# Side-chain swaps in a nanobody against an HPt domain-containing protein

The target is an HPt domain-containing protein.

Target sequence: MADDHQLPVLDSAALQSMADEAGLRTAQTFFDEYLQLLPKRAASVMRGLAAEDPASALEALVSLRVTSAIAGALRLEGYCRKVEQALRRGHKPDPAAVKAVLFANIRLLVREAARQGHLPAQQPNGPASGEGTPG

Starting nanobody, numbered sequentially along its chain: QVQLAETGGGLVQPGGARTLSCAASESLSNALAVGWYRQAPGKPRELVAEIRMTGRLIYGDSLKGRFTISRDNAANTVNLQMNNLAPEDTALYYCNALAIRFGKLHRYWGQGTQVTVSS

Predicted complex (target, then binder):
């Protein structure tokens, strides 16, 4: 079994691959929005698990996994895949355990994105974009 | 494959209004971005409006306030309401969607619909 600790938290080449395919501005905007949506997507997974609604949880997990793969968030992608497999096999993953691991991976991802210089591109509070980094 | 079909183009008088509609062959609810671009003769293609996967609405700088983009999930369409049209709005209008297919980002374009504002 592959050890998830060998996967990068954030593949630094993913932004460049997206930029080569869709342009740098598009790649950066996607990545910023991907990070912005992480809490909502994680919450949707947790709601499905708490409701014992595997179809709803799977839908949220697929969305999180697919966007993580494109973003280069390989540890988070891998964990989503693991939970999906368990649900498809009819298992009931412990929601508290999933929450702990999911949000730990998100915290690591946000920290790594900051280290790679990706976090300052946030929604501005004024009419013009790019005038200030919220502090 | 995502197929995009625009409707609603045609001739309109200055000051008039028009709604463009883009029907997609697949659901747009999970697209990373969906929207409208336009290209006037001899000019580069420019963003008119788009809906981001966050739900945020983005408008071209010179178009804000006159144009409104919306999504109709029941009809699986993305609509552009254009008001107070002027000759400078004459262009070929394209629907666009950015979606993940087969593990990659793909940008899909419609064939375009002509809007002509005649004085």
């Amino acid at each position: 079994m592959a050890d998830d600790h060998q996967l990068p938290v954030l593949d630094s080449a993913a932004l460049q691959s997206m930029a080569d395919e869709a342009g740098l501005r598009t790649a950066q905007t996607f990545f910023d929005e991907y990070l912005q949506l992480l809490p909502k997507r994680a919450a949707s997974v947790m709601r499905g698990l708490a409701a014992e609604d595997p179809a709803s949880a799977l839908e949220a997990l697929v969305s999180l996994r697919v966007t993580s793969a494109i973003a280069g968030a390989l540890r988070l992608e891998g964990y989503c895949r693991k939970v999906e497999q368990a649900l498809r096999r009819g298992h009931k993953p412990d929601p508290a355990a999933v929450k702990a691991v999911l949000f730990a991976n998100i915290r690591l991802l946000v920290r790594e994105a900051a280290r790679q210089g990706h976090l300052p591109a946030q929604q501005p509070n004024g009419p013009a974009s790019g005038e200030g980094t919220p502090g | 494959q995502v197929q995009l079909a625009e409707t609603g183009g045609g001739l309109v008088q200055p000051g008039g209004a028009r709604t463009l509609s883009c029907a997609a062959s697949e659901s747009l609810s999970n697209a990373l971005a969906v929207g409208w671009y336009r290209q006037a003769p001899g000019k580069p293609r420019e963003l008119v409006a788009e809906i981001r996967m966050t739900g945020r609405l983005i408008y071209g700088d010179s178009l804000k306030g006159r144009f409104t983009i919306s999504r109709d999930n029941a009809a699986n369409t993305v609509n552009l309401q254009m008001n107070n049209l002027a000759p400078e709005d004459t262009a070929l209008y394209y629907c666009n969607a950015l979606a993940i297919r087969f593990g990659k980002l793909h940008r899909y374009w419609g064939q375009g619909t002509q809007v002509t504002v005649s004085s």

All structures and binding changes described here are a computational model's predictions, and none was measured.

## G103->V/R107->Y

This pair of CDR3 swaps was predicted to be harmful relative to the starting design, the first parent sequence. The binder's G103 had only grazed target I70, and its R107 had only grazed target T26. With a branched valine and an aromatic tyrosine in their places, the model found no reliable pose, so neither swap could be singled out.

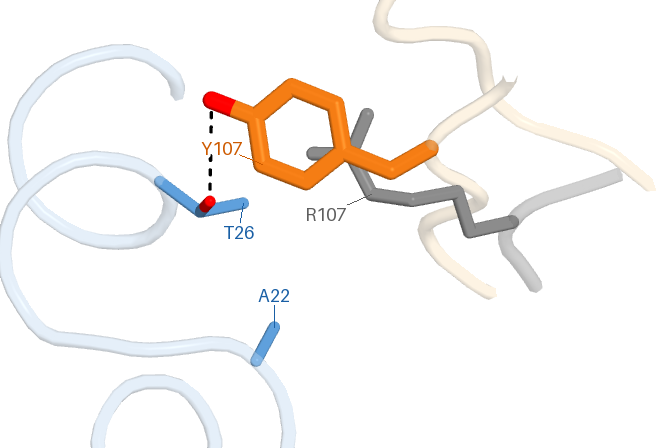
R107->Y near target A22 and T26, with the old side chain in gray, the new one in orange and target residues in blue. In every panel, a dashed line is a polar contact in that particular model; only those that persist from model to model count as bonds in the text.

## L32->Y/R56->K

Changing L32 in CDR1 together with R56 in CDR2 was expected to hurt. The binder's L32 had rested against target F30, while R56 had no consistent partner. The variant could not be placed with confidence. Tyrosine may have been too bulky beside F30, although the swaps were not tested separately.

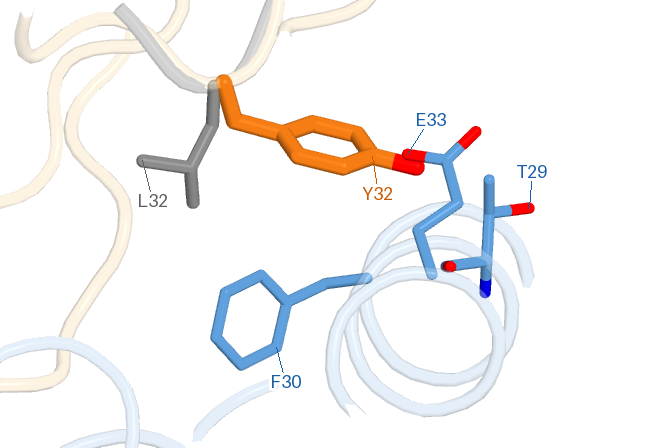
L32->Y laid onto the earlier design's pose, with target T29, F30 and E33.

## R52->H

This CDR2 swap was far inferior by the score. The binder's R52 had lain against target E33 and formed a salt bridge with it, and with histidine no dependable pose emerged. Histidine is shorter and mostly uncharged at neutral pH, so it probably could not sustain that pairing.

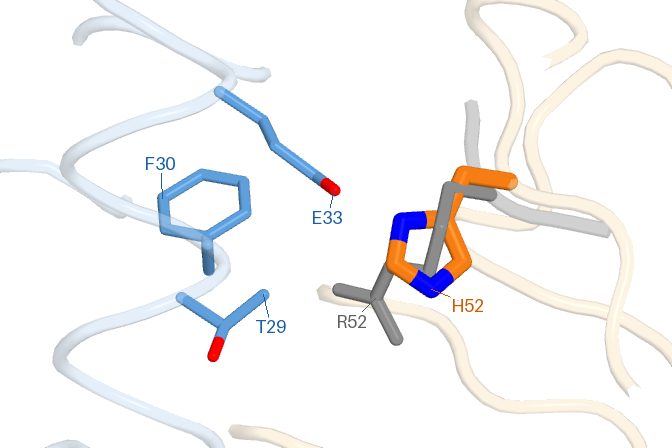
R52->H laid onto the earlier design's pose, with target T29, F30 and E33.

## R56->E

Reversing the charge at this CDR2 position was predicted to be harmless but brought no gain, and the parent sequence was kept. The binder's R56 had no regular contact to lose. The glutamate sat near the similarly charged target E33 at little apparent cost, perhaps because it could remain exposed to water.

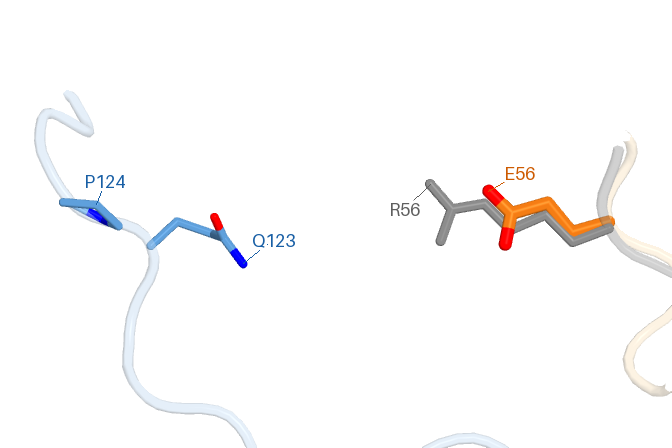
R56->E with target Q123 and P124.

## L28->I/L32->I

Two leucine-to-isoleucine swaps in CDR1 were expected to help, and this variant became the parent sequence. Binder position 28 made no lasting contact before or after. I32 kept the leucine's contact with target F30 and also reached target E33.

The pose shifted as well. The binder's framework Y37 gained a hydrogen bond to target R25, and its CDR2 residue E50 gained a salt bridge to the same arginine. In exchange, binder R52 came close to R25's like charge, and binder M53 drew away from target F30, E33 and Y34. Isoleucine branches nearer the backbone than leucine, and that shape may have encouraged the new seating, though neither swap was tried alone.

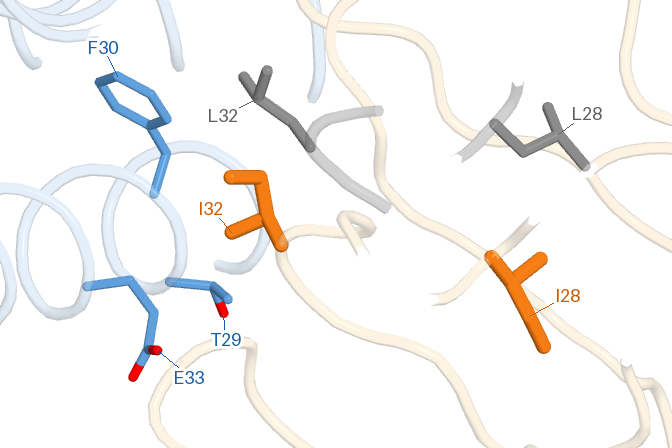
L32->I and L28->I, with target T29, F30 and E33.

## E50->G

Removing this CDR2 side chain was predicted to be very harmful. The binder's E50 had formed the salt bridge with target R25, whereas glycine merely brushed target P134. The pose moved, binder Y37 lost its hydrogen bond to R25, and binder I32 left target E33. Binder R52 was no longer near R25's positive charge, but any relief seemed small beside these losses.

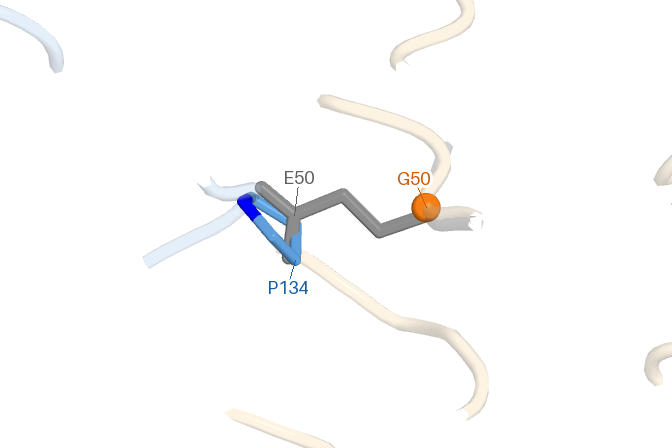
E50->G with the old binder laid onto the new pose, showing target P134.

## L98->I/L105->W

By the score, this CDR3 variant was far inferior to the parent sequence. The binder's L98 had packed against target T26 and T29, and isoleucine held neither. W105 kept the leucine's contacts with target M18, F30 and I70 and added A22 and T26.

In the shifted pose, binder N30 hydrogen-bonded to target S63 and binder M53 returned to target F30 and E33. However, binder Y37 and E50 both let go of target R25, and binder I32 lost E33. The added contacts apparently did not repay those losses, whichever swap caused them.

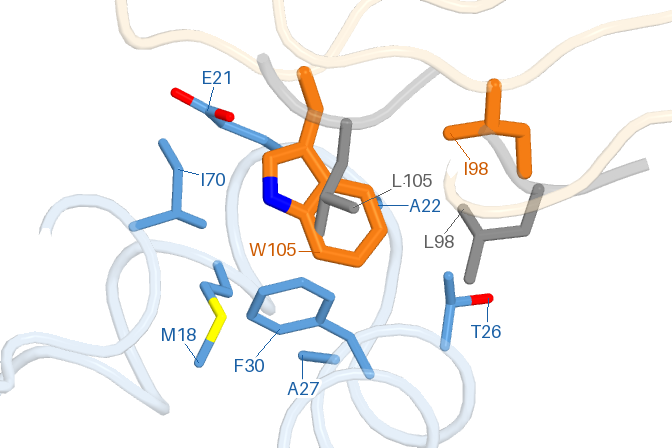
L105->W and L98->I, with target M18, A22, T26, F30 and I70 among the residues drawn.

## I58->V/R107->E

These swaps, in CDR2 and CDR3 respectively, were expected to hurt. Binder position 58 had no steady partner with either side chain. In the parent sequence, R107 hydrogen-bonded to target T26, and glutamate made no lasting contact in its place. The pose shifted, separating binder L98 from target T29 and binder L105 from target I70. The missing hydrogen bond was a plausible cause, but an indirect effect of V58 could not be excluded.

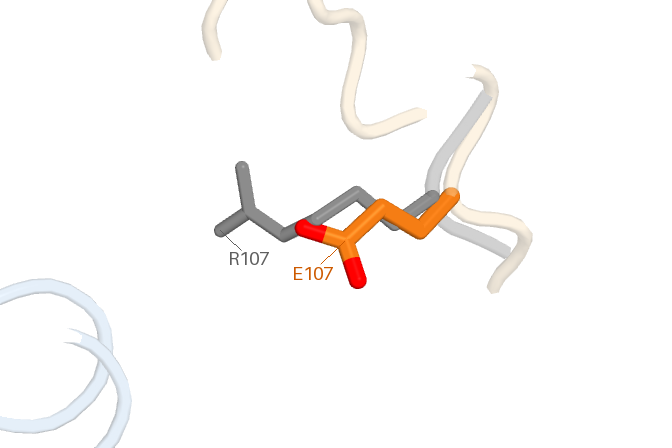
R107->E with the old binder laid onto the new pose and no target residue close enough to be drawn.

## E50->K

The model predicted a charge reversal at this CDR2 position to be very harmful. The binder's E50 had paired with target R25, and the lysine variant gave no trustworthy pose. A positive charge here would remove the salt bridge and probably repel R25, which already lay close to binder R52.

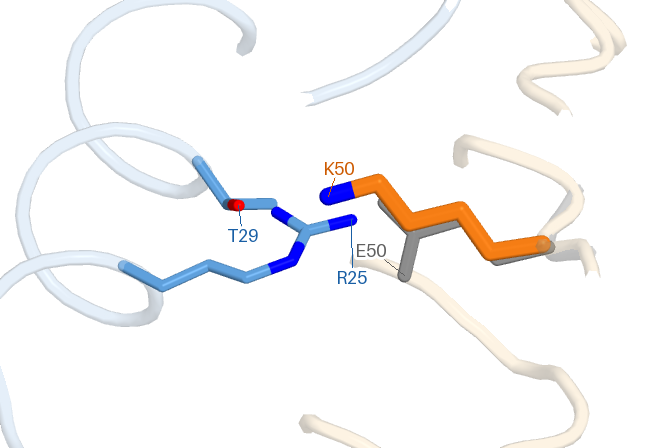
E50->K laid onto the earlier design's pose, with target R25 and T29.

## G103->E

This CDR3 swap was predicted to be helpful and was carried into the parent sequence. The binder's G103 had only skimmed target V66 and I70. Glutamate packed properly against V66, although binder L105 lost touch with I70. No salt bridge appeared, so the benefit may have come from glutamate's methylene groups covering the valine. Its unbranched stem might also suit this spot better than the valine tried earlier, though that variant carried a second swap.

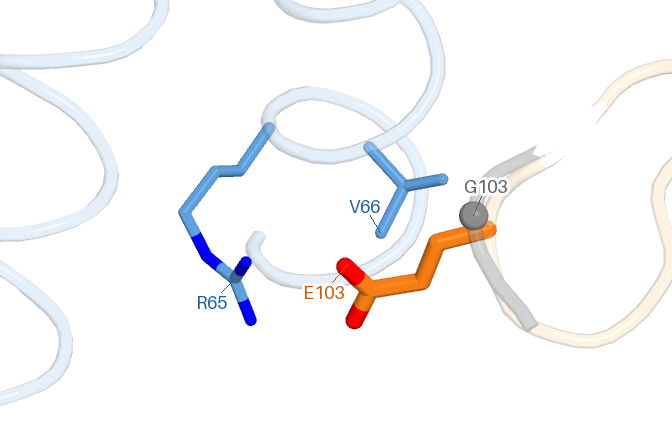
G103->E with target R65 and V66.

## R52->K/L105->F

Together, these CDR2 and CDR3 swaps were expected to hurt badly. The binder's R52 had packed against target T29 and E33 and formed a salt bridge with E33. Lysine still touched E33 but, despite its charge, made no such bridge. F105 added target A22 and I70 to the leucine's contacts with M18 and F30.

The pose shifted much as it had in the W105 variant, with binder N30 bonding to target S63 and binder M53 regaining target F30 and E33. Meanwhile, binder E50 lost target R25, binder I32 lost E33, and a backbone hydrogen bond between binder T54 and E33 disappeared. The resemblance suggested that a large ring at 105 might displace the binder, but neither aromatic was tested alone.

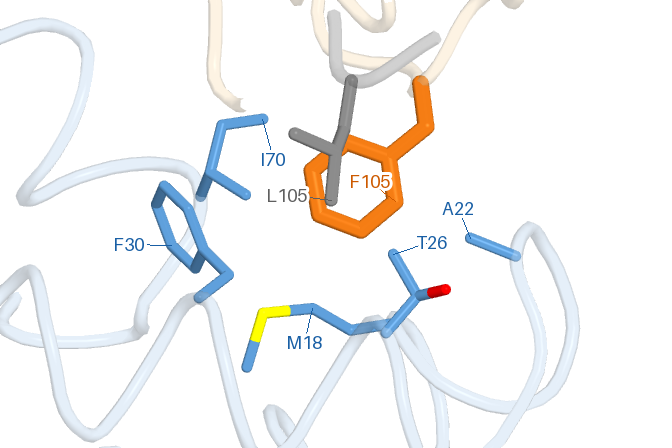
L105->F with target M18, A22, T26, F30 and I70.

## N30->D/R107->Q

Superior by the score, this CDR1 and CDR3 variant became the new parent sequence. Binder position 30 had no regular target contact as either asparagine or aspartate. Q107 kept the arginine's hydrogen bond to target T26, and the pose shifted. Glutamine's neutral amide can donate a hydrogen bond, as arginine can and the charged glutamate tried earlier cannot. The contacts did not explain the gain, however, and neither swap could take sole credit.

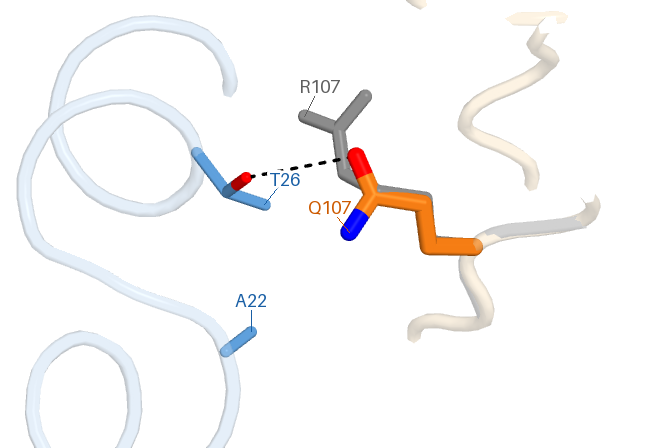
R107->Q with the old binder laid onto the new pose, showing target A22 and T26.

## L105->T

Threonine at this CDR3 position was predicted to be very harmful. The binder's L105 had spanned target M18 and F30, while T105 reached only F30 and the pose shifted. The shorter, more polar side chain probably left part of this hydrophobic patch uncovered.

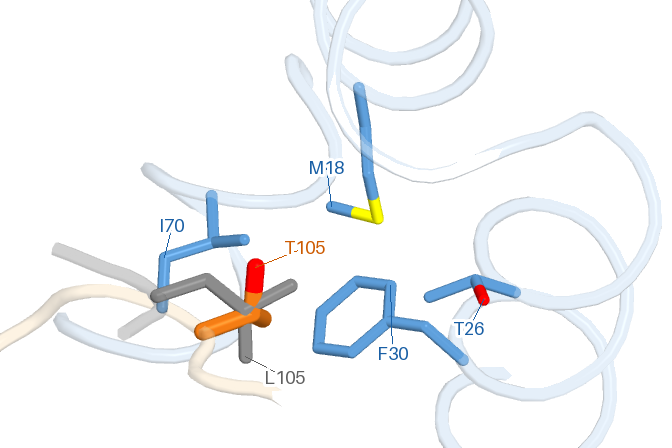
L105->T with target M18, T26, F30 and I70.

## E50->Y

An aromatic side chain at this CDR2 position left the design far inferior by the score. The binder's E50 had been salt-bridged to target R25. Y50 instead lay against target V66 and I70, with the nanobody in a different pose altogether. Small, positive and aromatic replacements had now all fared poorly, which pointed to the negative charge as the feature that mattered.

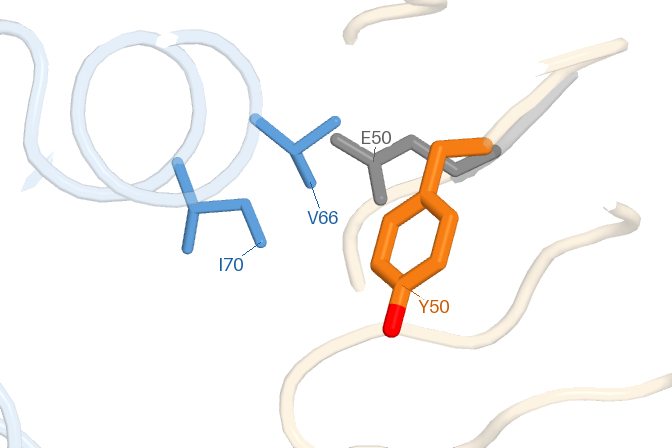
E50->Y with the old binder laid onto the new pose, showing target V66 and I70.

## R56->N

This CDR2 swap was expected neither to help nor to hurt, and it was not kept. In this parent sequence, binder R56 leaned on N125 in a target loop, whereas asparagine just grazed target Q36. As with the earlier glutamate, the result suggested a peripheral position that tolerated different charges.

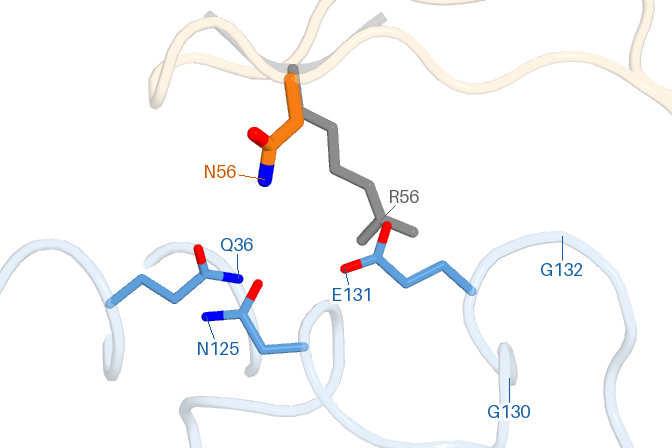
R56->N with target Q36, N125, G130, E131 and G132.

## R52->H in the later parent sequence

Repeated on this background, the CDR2 swap was again predicted to be very harmful. The binder's R52 had packed against target T29 and E33, hydrogen-bonding to the first and forming a salt bridge with the second. Histidine kept the packing and made a hydrogen bond to E33, but lost the salt bridge and the bond to T29. It also removed the like charge near target R25, yet arginine's long, charged reach was apparently worth more.

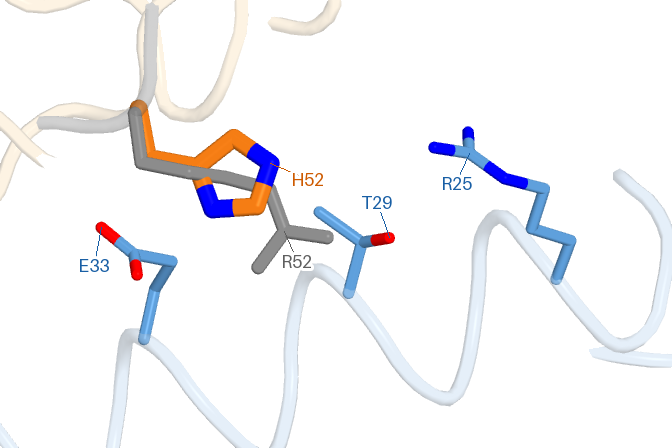
R52->H with target R25, T29 and E33.

## I100->F

Enlarging this CDR3 residue was expected to hurt considerably. The binder's I100 had packed against target I70. Phenylalanine retained that contact and added target F30, but the pose shifted. The contacts alone did not account for the penalty; the rigid ring may have been too large to fit without unsettling its neighbors.

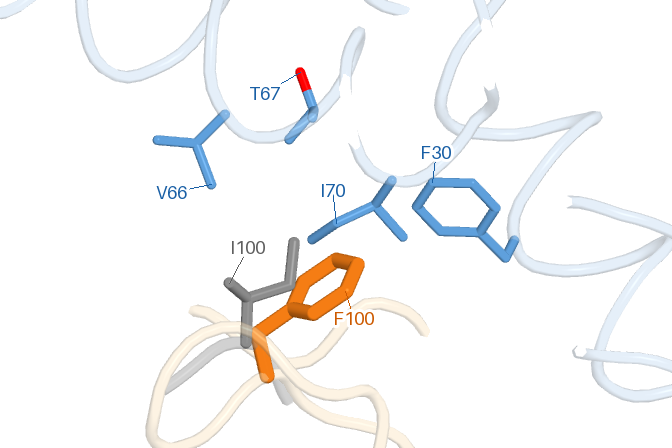
I100->F with target F30, V66, T67 and I70.

## L98->K

This CDR3 swap proved far inferior by the score. The binder's L98 had rested on target T26, and the lysine variant could not be positioned with confidence. A charged amine would probably be costly to bury at this packing site, one residue away from the positive target R25.

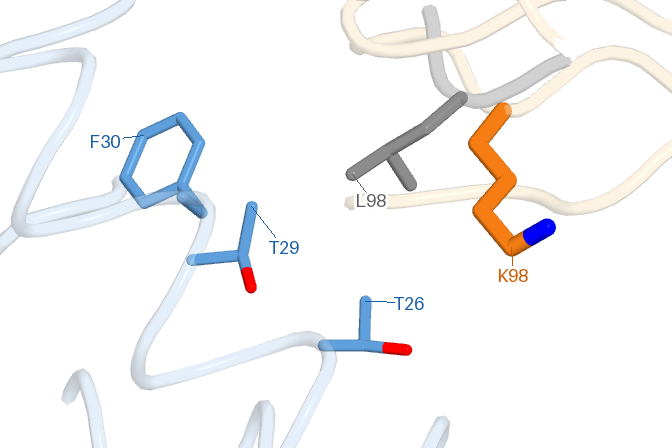
L98->K laid onto the earlier design's pose, with target T26, T29 and F30.

## The final design

The best design overall carried L28->I/N30->D/L32->I/G103->E/R107->Q. It was far superior to the starting nanobody by the score, and its interface was predicted with confidence.

Final sequence: QVQLAETGGGLVQPGGARTLSCAASESISDAIAVGWYRQAPGKPRELVAEIRMTGRLIYGDSLKGRFTISRDNAANTVNLQMNNLAPEDTALYYCNALAIRFEKLHQYWGQGTQVTVSS

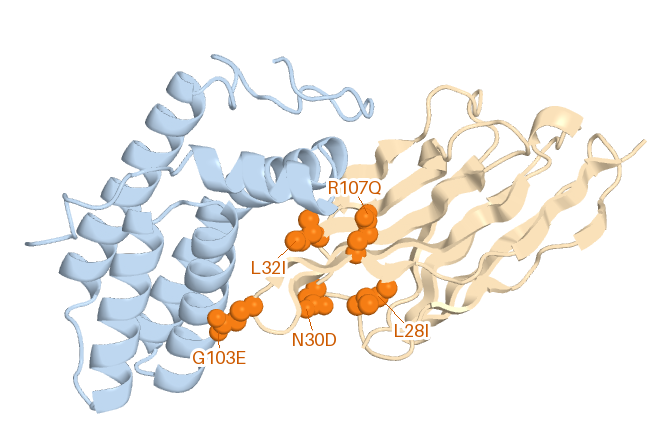
The whole final complex, with the target in pale blue, the binder in pale orange and the side chains that differ from the start as orange spheres.

## What this target wants from a binder

The predictions favored complementary charges for two helical target residues, R25 and E33. Target R25 was best served by glutamate at binder position 50, supported by a hydrogen bond from framework Y37 and packing from framework L47. Target E33 called for arginine at binder position 52, which also hydrogen-bonded to target T29. Binder M53 and T54 added hydrogen bonds to E33 and covered target L37, though neither was varied.

For packing, the predictions favored medium-sized aliphatic side chains on the binder: I32 against target F30 and E33, L98 against T26, I100 against I70, and L105 across M18 and F30. Glutamate at binder position 103 suited target V66. Glutamine at 107 preserved a hydrogen bond to target T26, although its benefit, like that of I32, was seen only alongside another swap. Binder position 56 appeared tolerant.

The changes to avoid, by these predictions, were breaking either salt bridge, putting lysine at 98, and shrinking 105 to threonine. Added aromatic bulk was also disfavored, directly at 50 and 100 and in combination with other swaps at 32, 105 and 107. Touching more of the target brought no predicted gain when it cost the binder its charged anchors.